# Substitutions in an antibody Fv against bacterial glutaredoxin

Target, a bacterial glutaredoxin: MIRLYQYDTCPYCQRVIRTIESLGLVLGKDVEYVEASYGTPGRAEVVKLGGQSQVPFLVDGTVQMYESADIISYLRSKYT

Starting Fv, numbered sequentially along each chain: VH: QVQLQESGPGLVKPSETLSLTCTVSGFTGKNYFDHWVRQAPGKGLEWLGVIQNEGKTNYNTPFTSRLTISVDTSKNQFSLKLSSVTAADTAVYYCARVVLPGFEHWGQGTLVTVSS VL: EIVLTQSPDFQSVTPKEKVTITCRASQSIEDNLHWYQQKPDQSPKLLIKHASKLESGIPSRFSGSGSGTDFTLTINSLEAEDAATYYCQQSEEWPLTFGQGTKLEIK

The predicted pose of the binder on its target:
């Protein structure tokens, strides 16, 4: 199950979320959203895993990546 | 198109440090993982470790005390140093750079022999 | 550490036949499993990523299936050029690990 670290008002996060929806991925089955606004445990986890305080951030097993464009490319490669 | 080339000495004496460099060409991008994999003669593939472009590393457990992987982004190079080598470290060493899981592009491999 | 166990270690096969190679993981790796082909004195070549996605340029006679702990690589109509050693590899957790390999010979 893929984890996407994000927050609701993040424009780049919304681009990734809309891609997830267009691919027909199912929340709780294919993808989990983790709240990562500043000051949250999710944001601290992003920094621990990736080294930078930046969202959107994707984790899929050993795959970790920033940048919404790269995340979108990964999702399309995996699910199409 | 992405190309990788391993370089370094093919013969290393026991107890010394094995040192290899991988030069990458034809790659564009900011998020990538640089891996080293080896294969002893007649044996299977063994993952050694990885460095991300920002310097974060993960090493296979048996090598954590002897292995150093480093990157020089200005030269599009990454390197392997394996200290205190023995005959058991004789192998073909491969490098790879990847963005997505699955090693799509491998170097041609370079044989390193550990012998007196 | 995730151990990948391939079966069989070795198989002698006749051209045109269907060949099946299995890979079993010591714990769930979901679909984070990849298959490689290696011919003597060559670098490994990626065949299948994410358990079932055929890599570009790989013949359609190759396919992969499975999820969780049990995975299969299938060659539907074996050709002589498919004689090689095949490896599975997981990307679910560090350290990355390979299966021990399956050698296919023609006969």
């Amino acid at each position: 199950m893929i984890r996407l670290y994000q927050y609701d008002t993040c424009p780049y996060c919304q681009r990734v979320i809309r891609t997830i929806e267009s691919l027909g991925l199912v929340l709780g089955k294919d993808v989990e959203y983790v709240e990562a606004s500043y000051g949250t445990p999710g944001r601290a986890e992003v920094v621990k895993l990736g080294g930078q305080s930046q969202v959107p951030f994707l984790v899929d097993g050993t795959v970790q990546m920033y940048e919404s464009a790269d995340i979108i490319s990964y999702l399309r490669s995996k699910y199409t | 198109q992405v190309q990788l080339q391993e370089s370094g000495p093919g013969l290393v004496k026991p107890s010394e440090t094995l040192s290899l460099t991988c030069t990458v060409s034809g790659f564009t991008g900011k998020n990538y993982f640089d891996h080293w994999v080896r294969q002893a003669p007649g044996k299977g593939l063994e993952w050694l470790g990885v460095i991300q472009n920002e310097g974060k590393t993960n090493y296979n457990t048996p090598f954590t005390s002897r292995l150093t992987i480093s990157v020089d982004t200005s030269k599009n190079q990454f390197s392997l140093k394996l200290s205190s080598v023995t005959a058991a470290d004789t192998a073909v060493y491969y490098c790879a750079r990847v963005v997505l899981p699955g090693f799509e592009h491998w170097g041609q491999g370079t044989l390193v022999t550990v012998s007196s | 550490e995730i151990v990948l166990t391939q079966s069989p270690d070795f198989q002698s096969v006749t051209p045109k036949e269907k060949v099946t190679i299995t890979c079993r993981a010591s714990q769930s790796i979901e679909d984070n499993l990849h298959w490689y082909q290696q011919k003597p004195d060559q670098s490994p070549k990626l065949l299948i990523k994410h358990a079932s996605k055929l890599e570009s340029g790989i013949p359609s006679r190759f396919s992969g299936s499975g999820s969780g702990t049990d995975f299969t690589l299938t060659i539907n109509s074996l050709e002589a050029e498919d004689a090689a050693t095949y490896y599975c590899q997981q990307s679910e957790e560090w350290p990355l690990t390979f299966g021990q390999g399956t050698k296919l010979e023609i006969k």

All structures and binding outcomes here were computed, and none was measured.

## 1. Light Lys53 and Trp94

Swapping light lysine 53 to tyrosine and light tryptophan 94 to leucine left a far weaker predicted binder. In CDR-L2, Lys53 had rested against target Ser77 and hydrogen-bonded to the backbone of Ser77 and Thr80. In CDR-L3, Trp94 had covered target Thr62. The mutant could not be placed reliably, so neither substitution could be singled out. The starting Fv remained the working design.

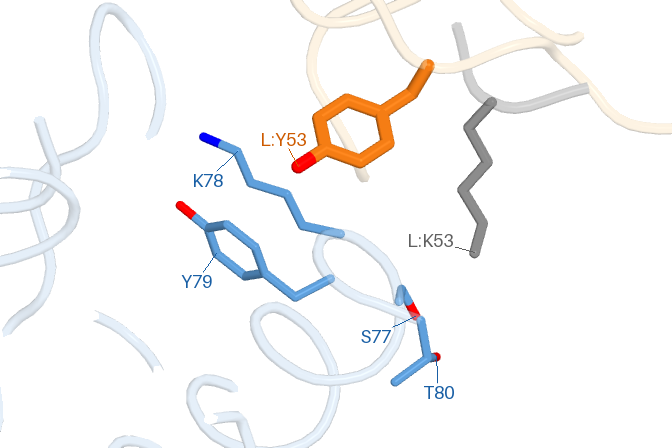
Light lysine 53 (gray) to tyrosine (orange), with target Ser77, Lys78, Tyr79 and Thr80 (blue). Throughout, dashed lines are the polar contacts of just the one model drawn; a bond that most other predictions lack is treated as absent in the text.

## 2. Heavy Pro101 and light His50

The modelled interaction was essentially unaffected by heavy proline 101 to leucine with light histidine 50 to aspartate. In CDR-H3, the leucine kept proline's contact with target Tyr74 but lost Val63. In CDR-L2, the aspartate replaced packing against target Lys78 with a salt bridge, but also sat near the like charge of target Asp60. Gains and losses may have cancelled, and neither substitution was kept.

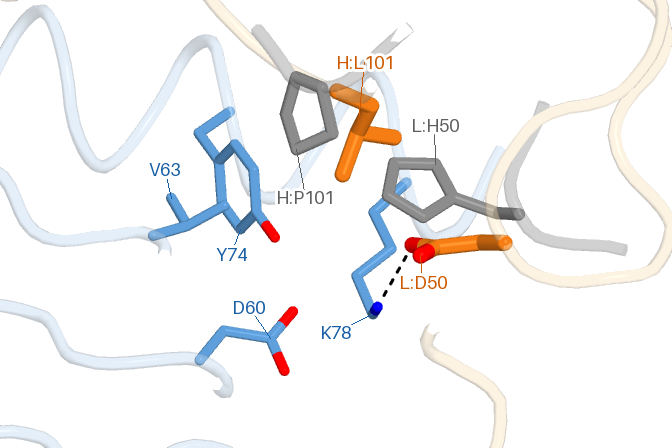
Light histidine 50 to aspartate and heavy proline 101 to leucine, with target Asp60, Val63, Tyr74 and Lys78.

## 3. Heavy Phe33 and light Lys53

With heavy phenylalanine 33 to lysine and light lysine 53 to tyrosine, the predicted hold loosened. Phe33, in CDR-H1, had only grazed target Thr62 and Gln64, while Lys53 had bonded to the target's C-terminal backbone. No trustworthy structure emerged to show the cause, and the pair was dropped.

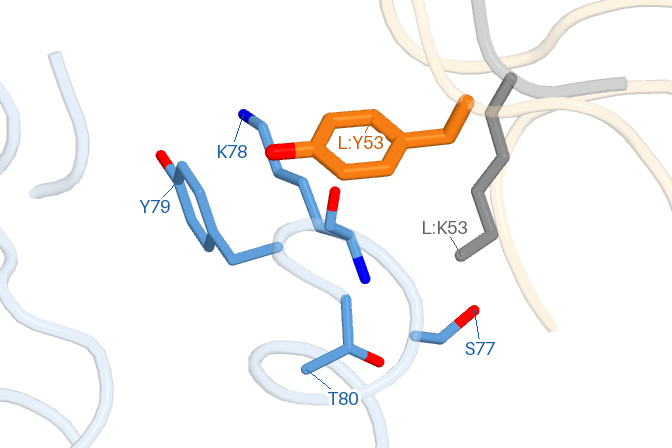
Light lysine 53 to tyrosine, with target Ser77 through Thr80.

## 4. Light Lys53

Changing light lysine 53 to asparagine gave a computed grip about as tight as before. The asparagine bonded to the backbone of target Ser77 and Lys78 instead of Ser77 and Thr80, and light Asn32 gained a hydrogen bond to target Asp60. A neutral amide apparently served as well as a charged amine here. The working design kept lysine.

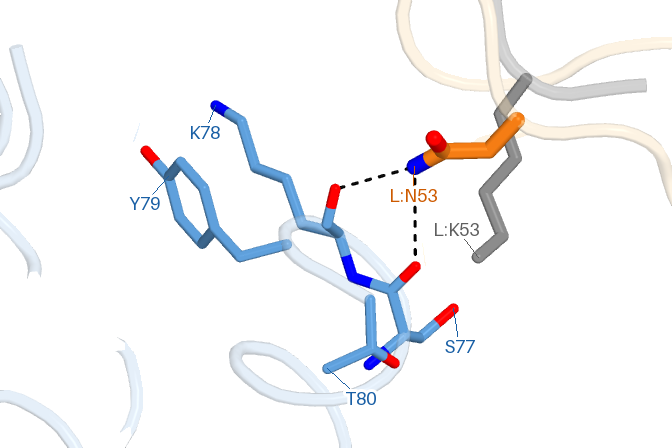
Light lysine 53 to asparagine, with target Ser77 through Thr80.

## 5. Light Glu93 and Leu96

The mutant with light glutamate 93 to proline and light leucine 96 to valine was predicted to engage the target far less strongly than the working design. In CDR-L3, Glu93 had only brushed target Thr62, whereas Leu96 had packed against it. Proline may have distorted the loop, or the shorter valine may have fallen out of reach, but the modelled complex was too uncertain to tell. Both were discarded.

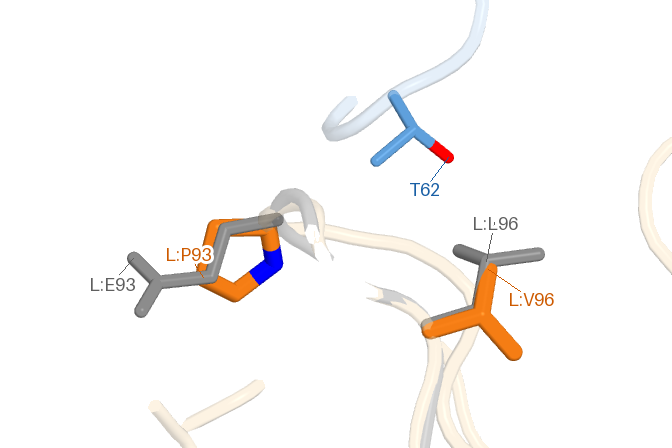
Light leucine 96 to valine and glutamate 93 to proline, overlaid on the working design's pose beside target Thr62.

## 6. Light Lys53 and Trp94

Changing light lysine 53 to glutamine and light tryptophan 94 to asparagine made for a far weaker predicted binder, which was set aside. Again there was no dependable binding geometry. Since position 53 had tolerated an amide in mutant 4, suspicion fell on removing the large indole ring from target Thr62, although this pair did not isolate it.

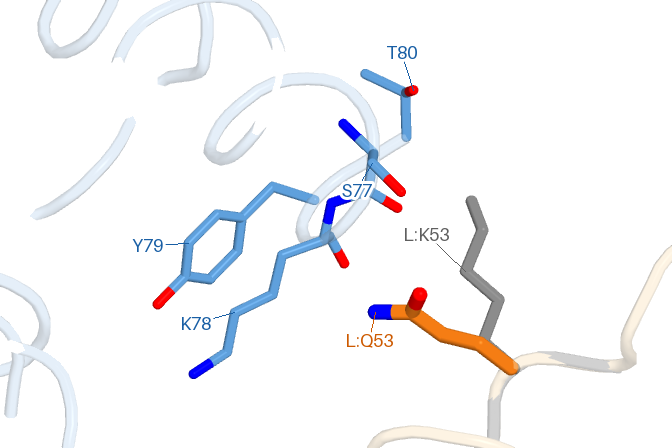
Light lysine 53 to glutamine, overlaid on the working design's pose beside target Ser77 through Thr80.

## 7. Heavy Val99 and light His50

The computed interaction hardly changed with heavy valine 99 to isoleucine and light histidine 50 to methionine. Val99, in CDR-H3, had scarcely reached target Met65, and isoleucine made no consistent contact. Light Met50 lay against target Lys78 as histidine had, suggesting that this packing did not require a ring. Neither substitution was carried forward.

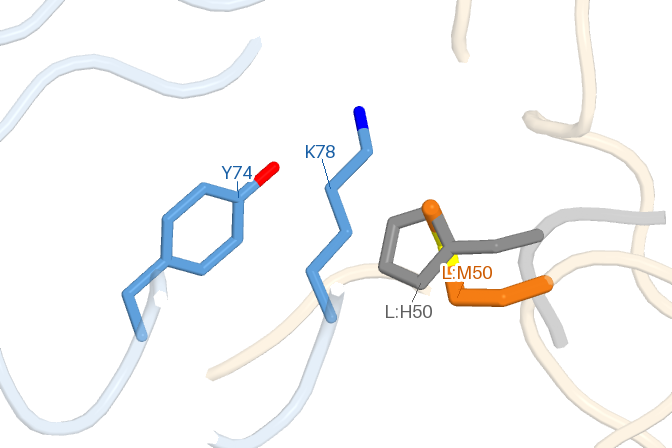
Light histidine 50 to methionine, with target Tyr74 and Lys78.

## 8. Heavy Phe33

With heavy phenylalanine 33 to glutamine, the predicted hold tightened greatly. Where the ring had made only glancing contact, glutamine hydrogen-bonded to the backbone of target Thr62. Elsewhere, light Asn32 gained a bond to target Asp60, and heavy Lys56 lost its bond to the backbone of target Leu49. The amide probably helped by satisfying a polar backbone group, which phenylalanine could not do. This became the working design.

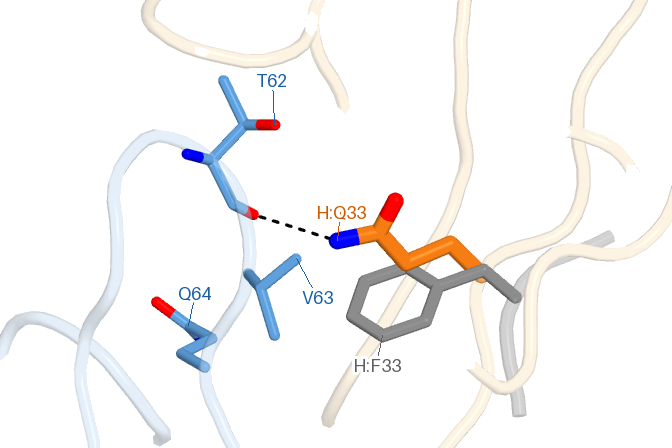
Heavy phenylalanine 33 to glutamine, with target Thr62, Val63 and Gln64.

## 9. Light Leu96

After changing light leucine 96 to tyrosine, the modelled grip was looser than before. Tyrosine still packed against target Thr62 and even hydrogen-bonded to it. However, the backbone-to-backbone bond between light Ser91 and Thr62 disappeared, as did the bond from light Asn32 to target Asp60. The bulkier ring may have nudged this target loop out of position. Leucine stayed.

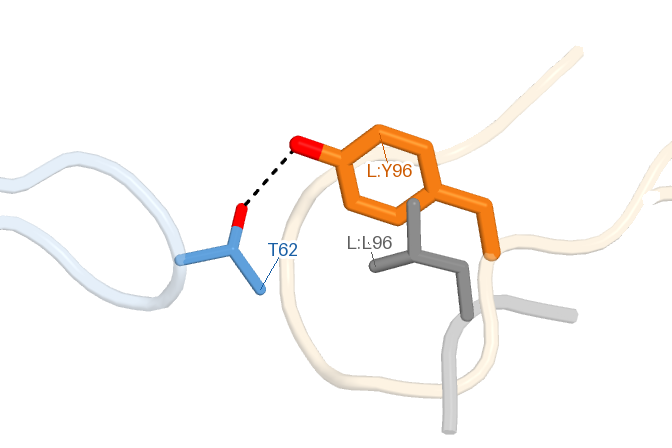
Light leucine 96 to tyrosine, with target Thr62.

## 10. Heavy Glu54 and light Ser91

The mutant combining heavy glutamate 54 to asparagine with light serine 91 to leucine was predicted to engage the target more strongly than the working design. In CDR-H2, Glu54 had touched target Gly51 and bonded to target Gln52. Asparagine instead lay against target Gly50 and bonded to the backbone of Leu49 and Gly50, at the end of a helix.

In CDR-L3, Leu91 preserved serine's backbone bonds to target Thr62. CDR-H3 also resettled, with heavy Leu100 moving from target Tyr74 to Val63, and heavy Pro101 from target Val63 to Asp70 and Ser73. Neither substitution could take sole credit, and both entered the working design.

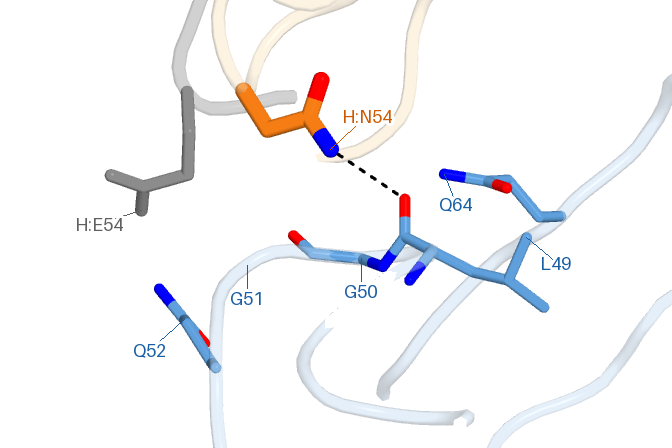
Heavy glutamate 54 to asparagine, with target Leu49 through Gln52 and Gln64.

## 11. Light Trp94

Swapping light tryptophan 94 to glutamine left a far weaker predicted binder. The mutant had no convincing placement on the target, and this time no second substitution shared the blame. The broad indole surface against target Thr62 seemed to provide support that a flexible amide could not. Tryptophan was retained.

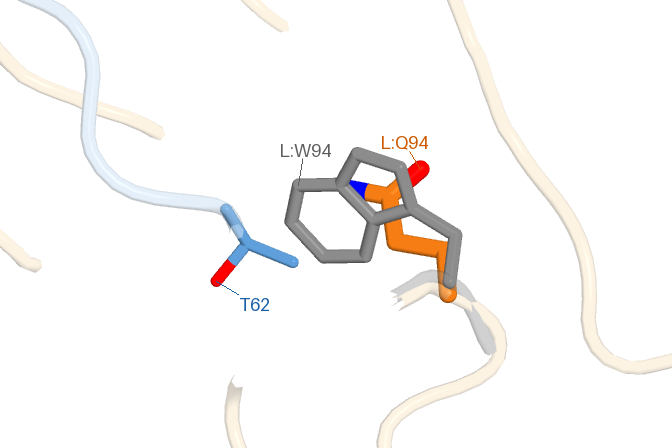
Light tryptophan 94 to glutamine, with target Thr62.

## 12. Heavy Asn54

The modelled interaction was about the same with heavy asparagine 54 to methionine. Methionine gave up the backbone bonds to target Leu49 and Gly50 and lay against target Gly51 and Gln52. Packing apparently compensated, so those bonds did not look essential. The working design kept asparagine.

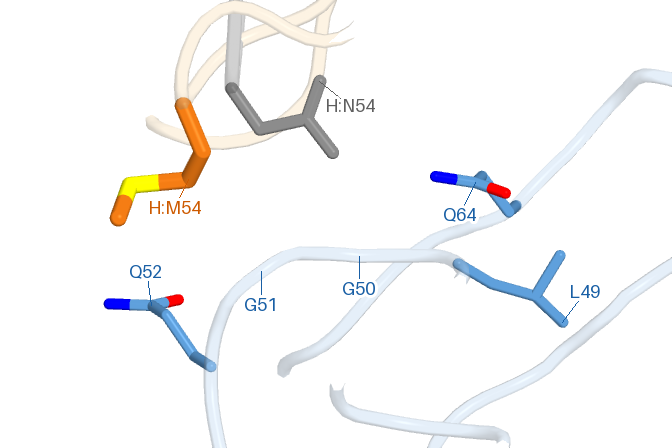
Heavy asparagine 54 to methionine, with target Leu49 through Gln52 and Gln64.

## 13. Heavy Leu100

With heavy leucine 100 to lysine, the computed hold loosened. Lysine traded nonpolar contact with target Val63 for a hydrogen bond to Ser73, and heavy Pro101 slid from target Asp70 and Ser73 back to Val63. New bonds from heavy Gln52 to target Gln64 and from light Lys49 to target Ser77 did not make up the difference. A charge was probably a poor fit beside this hydrophobic patch, and leucine stayed.

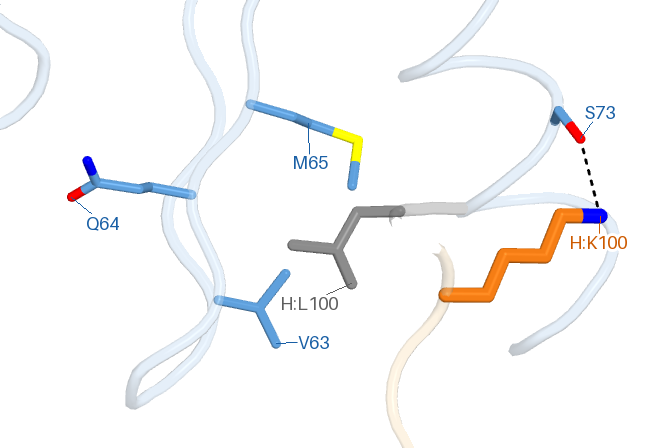
Heavy leucine 100 to lysine, with target Val63, Gln64, Met65 and Ser73.

## 14. Light Leu91

Changing light leucine 91 to histidine gave a looser predicted grip. The backbone bonds to target Thr62 survived, but heavy Leu100 returned from target Val63 to Tyr74, and heavy Pro101 lost target Asp70 and Ser73. This undid much of the rearrangement in mutant 10, suggesting that the side chain at light 91 acted indirectly, by positioning CDR-H3. Leucine was kept.

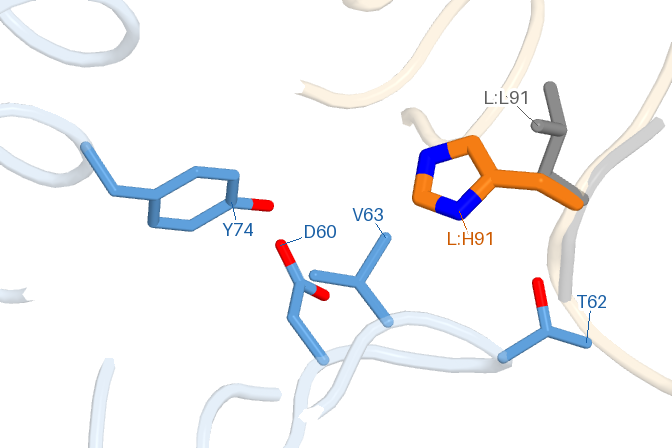
Light leucine 91 to histidine, with target Asp60, Thr62, Val63 and Tyr74.

## 15. Light Asn32

The light asparagine 32 to arginine mutant was predicted to engage the target more strongly than the working design. Asn32, in CDR-L1, had hydrogen-bonded to target Asp60. Arginine formed a salt bridge with that residue, packed along target Asp60 and Gly61, and bonded to the backbone of target Met1. Its reach and positive charge likely suited this acidic spot, which also had light Asp31 nearby. Arginine joined the working design.

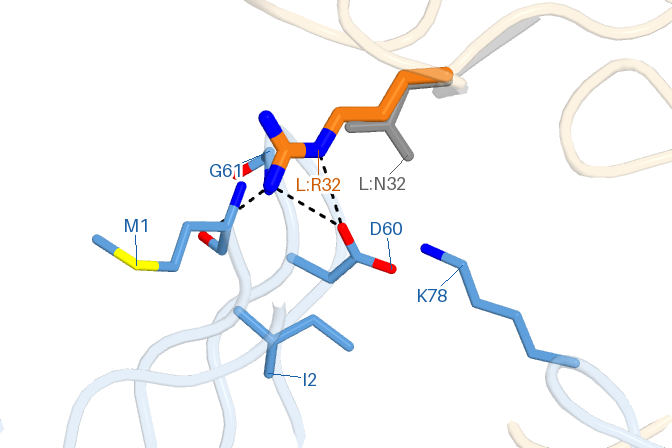
Light asparagine 32 to arginine, with target Met1, Ile2, Asp60, Gly61 and Lys78.

## 16. Heavy Lys30 and light Trp94

Swapping heavy lysine 30 to phenylalanine and light tryptophan 94 to proline left a far weaker predicted binder. In CDR-H1, phenylalanine still touched target Glu67 but lost lysine's salt bridge to it. Proline still met target Thr62, though with a much smaller ring. Either loss could have mattered, and neither substitution was kept.

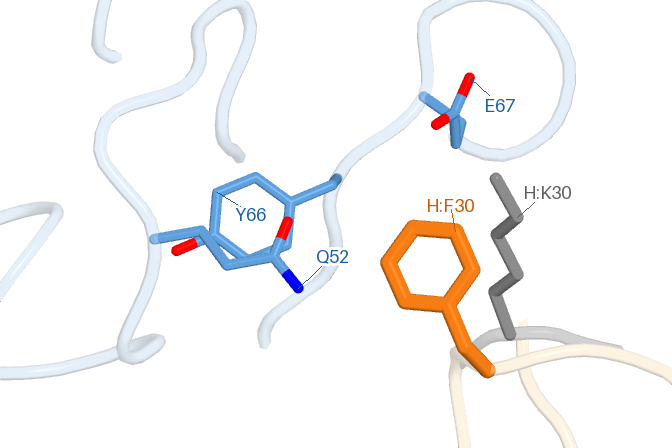
Heavy lysine 30 to phenylalanine, with target Gln52, Tyr66 and Glu67.

## What the predictions favored

The best design was mutant 15, with far stronger predicted binding than the start. It carried heavy phenylalanine 33 to glutamine, heavy glutamate 54 to asparagine, light serine 91 to leucine and light asparagine 32 to arginine.

Final sequence: VH: QVQLQESGPGLVKPSETLSLTCTVSGFTGKNYQDHWVRQAPGKGLEWLGVIQNNGKTNYNTPFTSRLTISVDTSKNQFSLKLSSVTAADTAVYYCARVVLPGFEHWGQGTLVTVSS VL: EIVLTQSPDFQSVTPKEKVTITCRASQSIEDRLHWYQQKPDQSPKLLIKHASKLESGIPSRFSGSGSGTDFTLTINSLEAEDAATYYCQQLEEWPLTFGQGTKLEIK

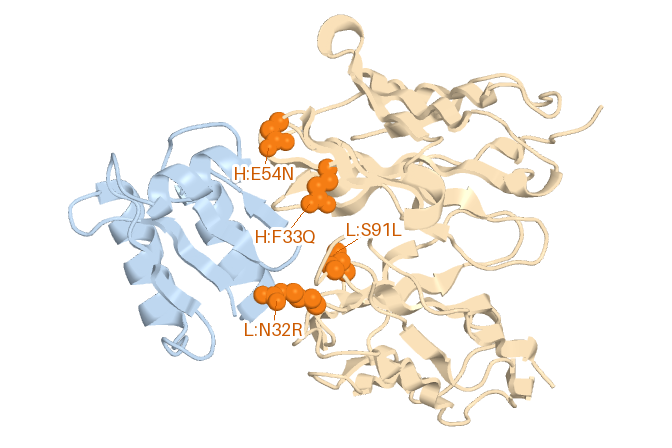
The final complex, with the target pale blue, the binder pale orange and the substituted side chains as orange spheres.

The predictions favored surrounding target Thr62 with packing from light Trp94 and Leu96, backbone bonds from light Leu91, and a hydrogen-bonding amide at heavy 33. They preferred leucine at heavy 100, against target Val63, and at light 91, where it seemed to support that contact.

Around this center, the preferred design paired opposite charges: light Arg32 with target Asp60, light Asp31 with target Lys78, and heavy Lys30 with target Glu67. Only the arginine was tested alone. There was more freedom at light 53, which accepted lysine or asparagine, and at heavy 54, which accepted asparagine or methionine.

The predictions argued most strongly against replacing light Trp94, since every mutant lacking it fared far worse. They also disfavored tyrosine at light 96, histidine at light 91 and lysine at heavy 100, each of which kept or added hydrogen bonds of its own while disturbing neighboring contacts.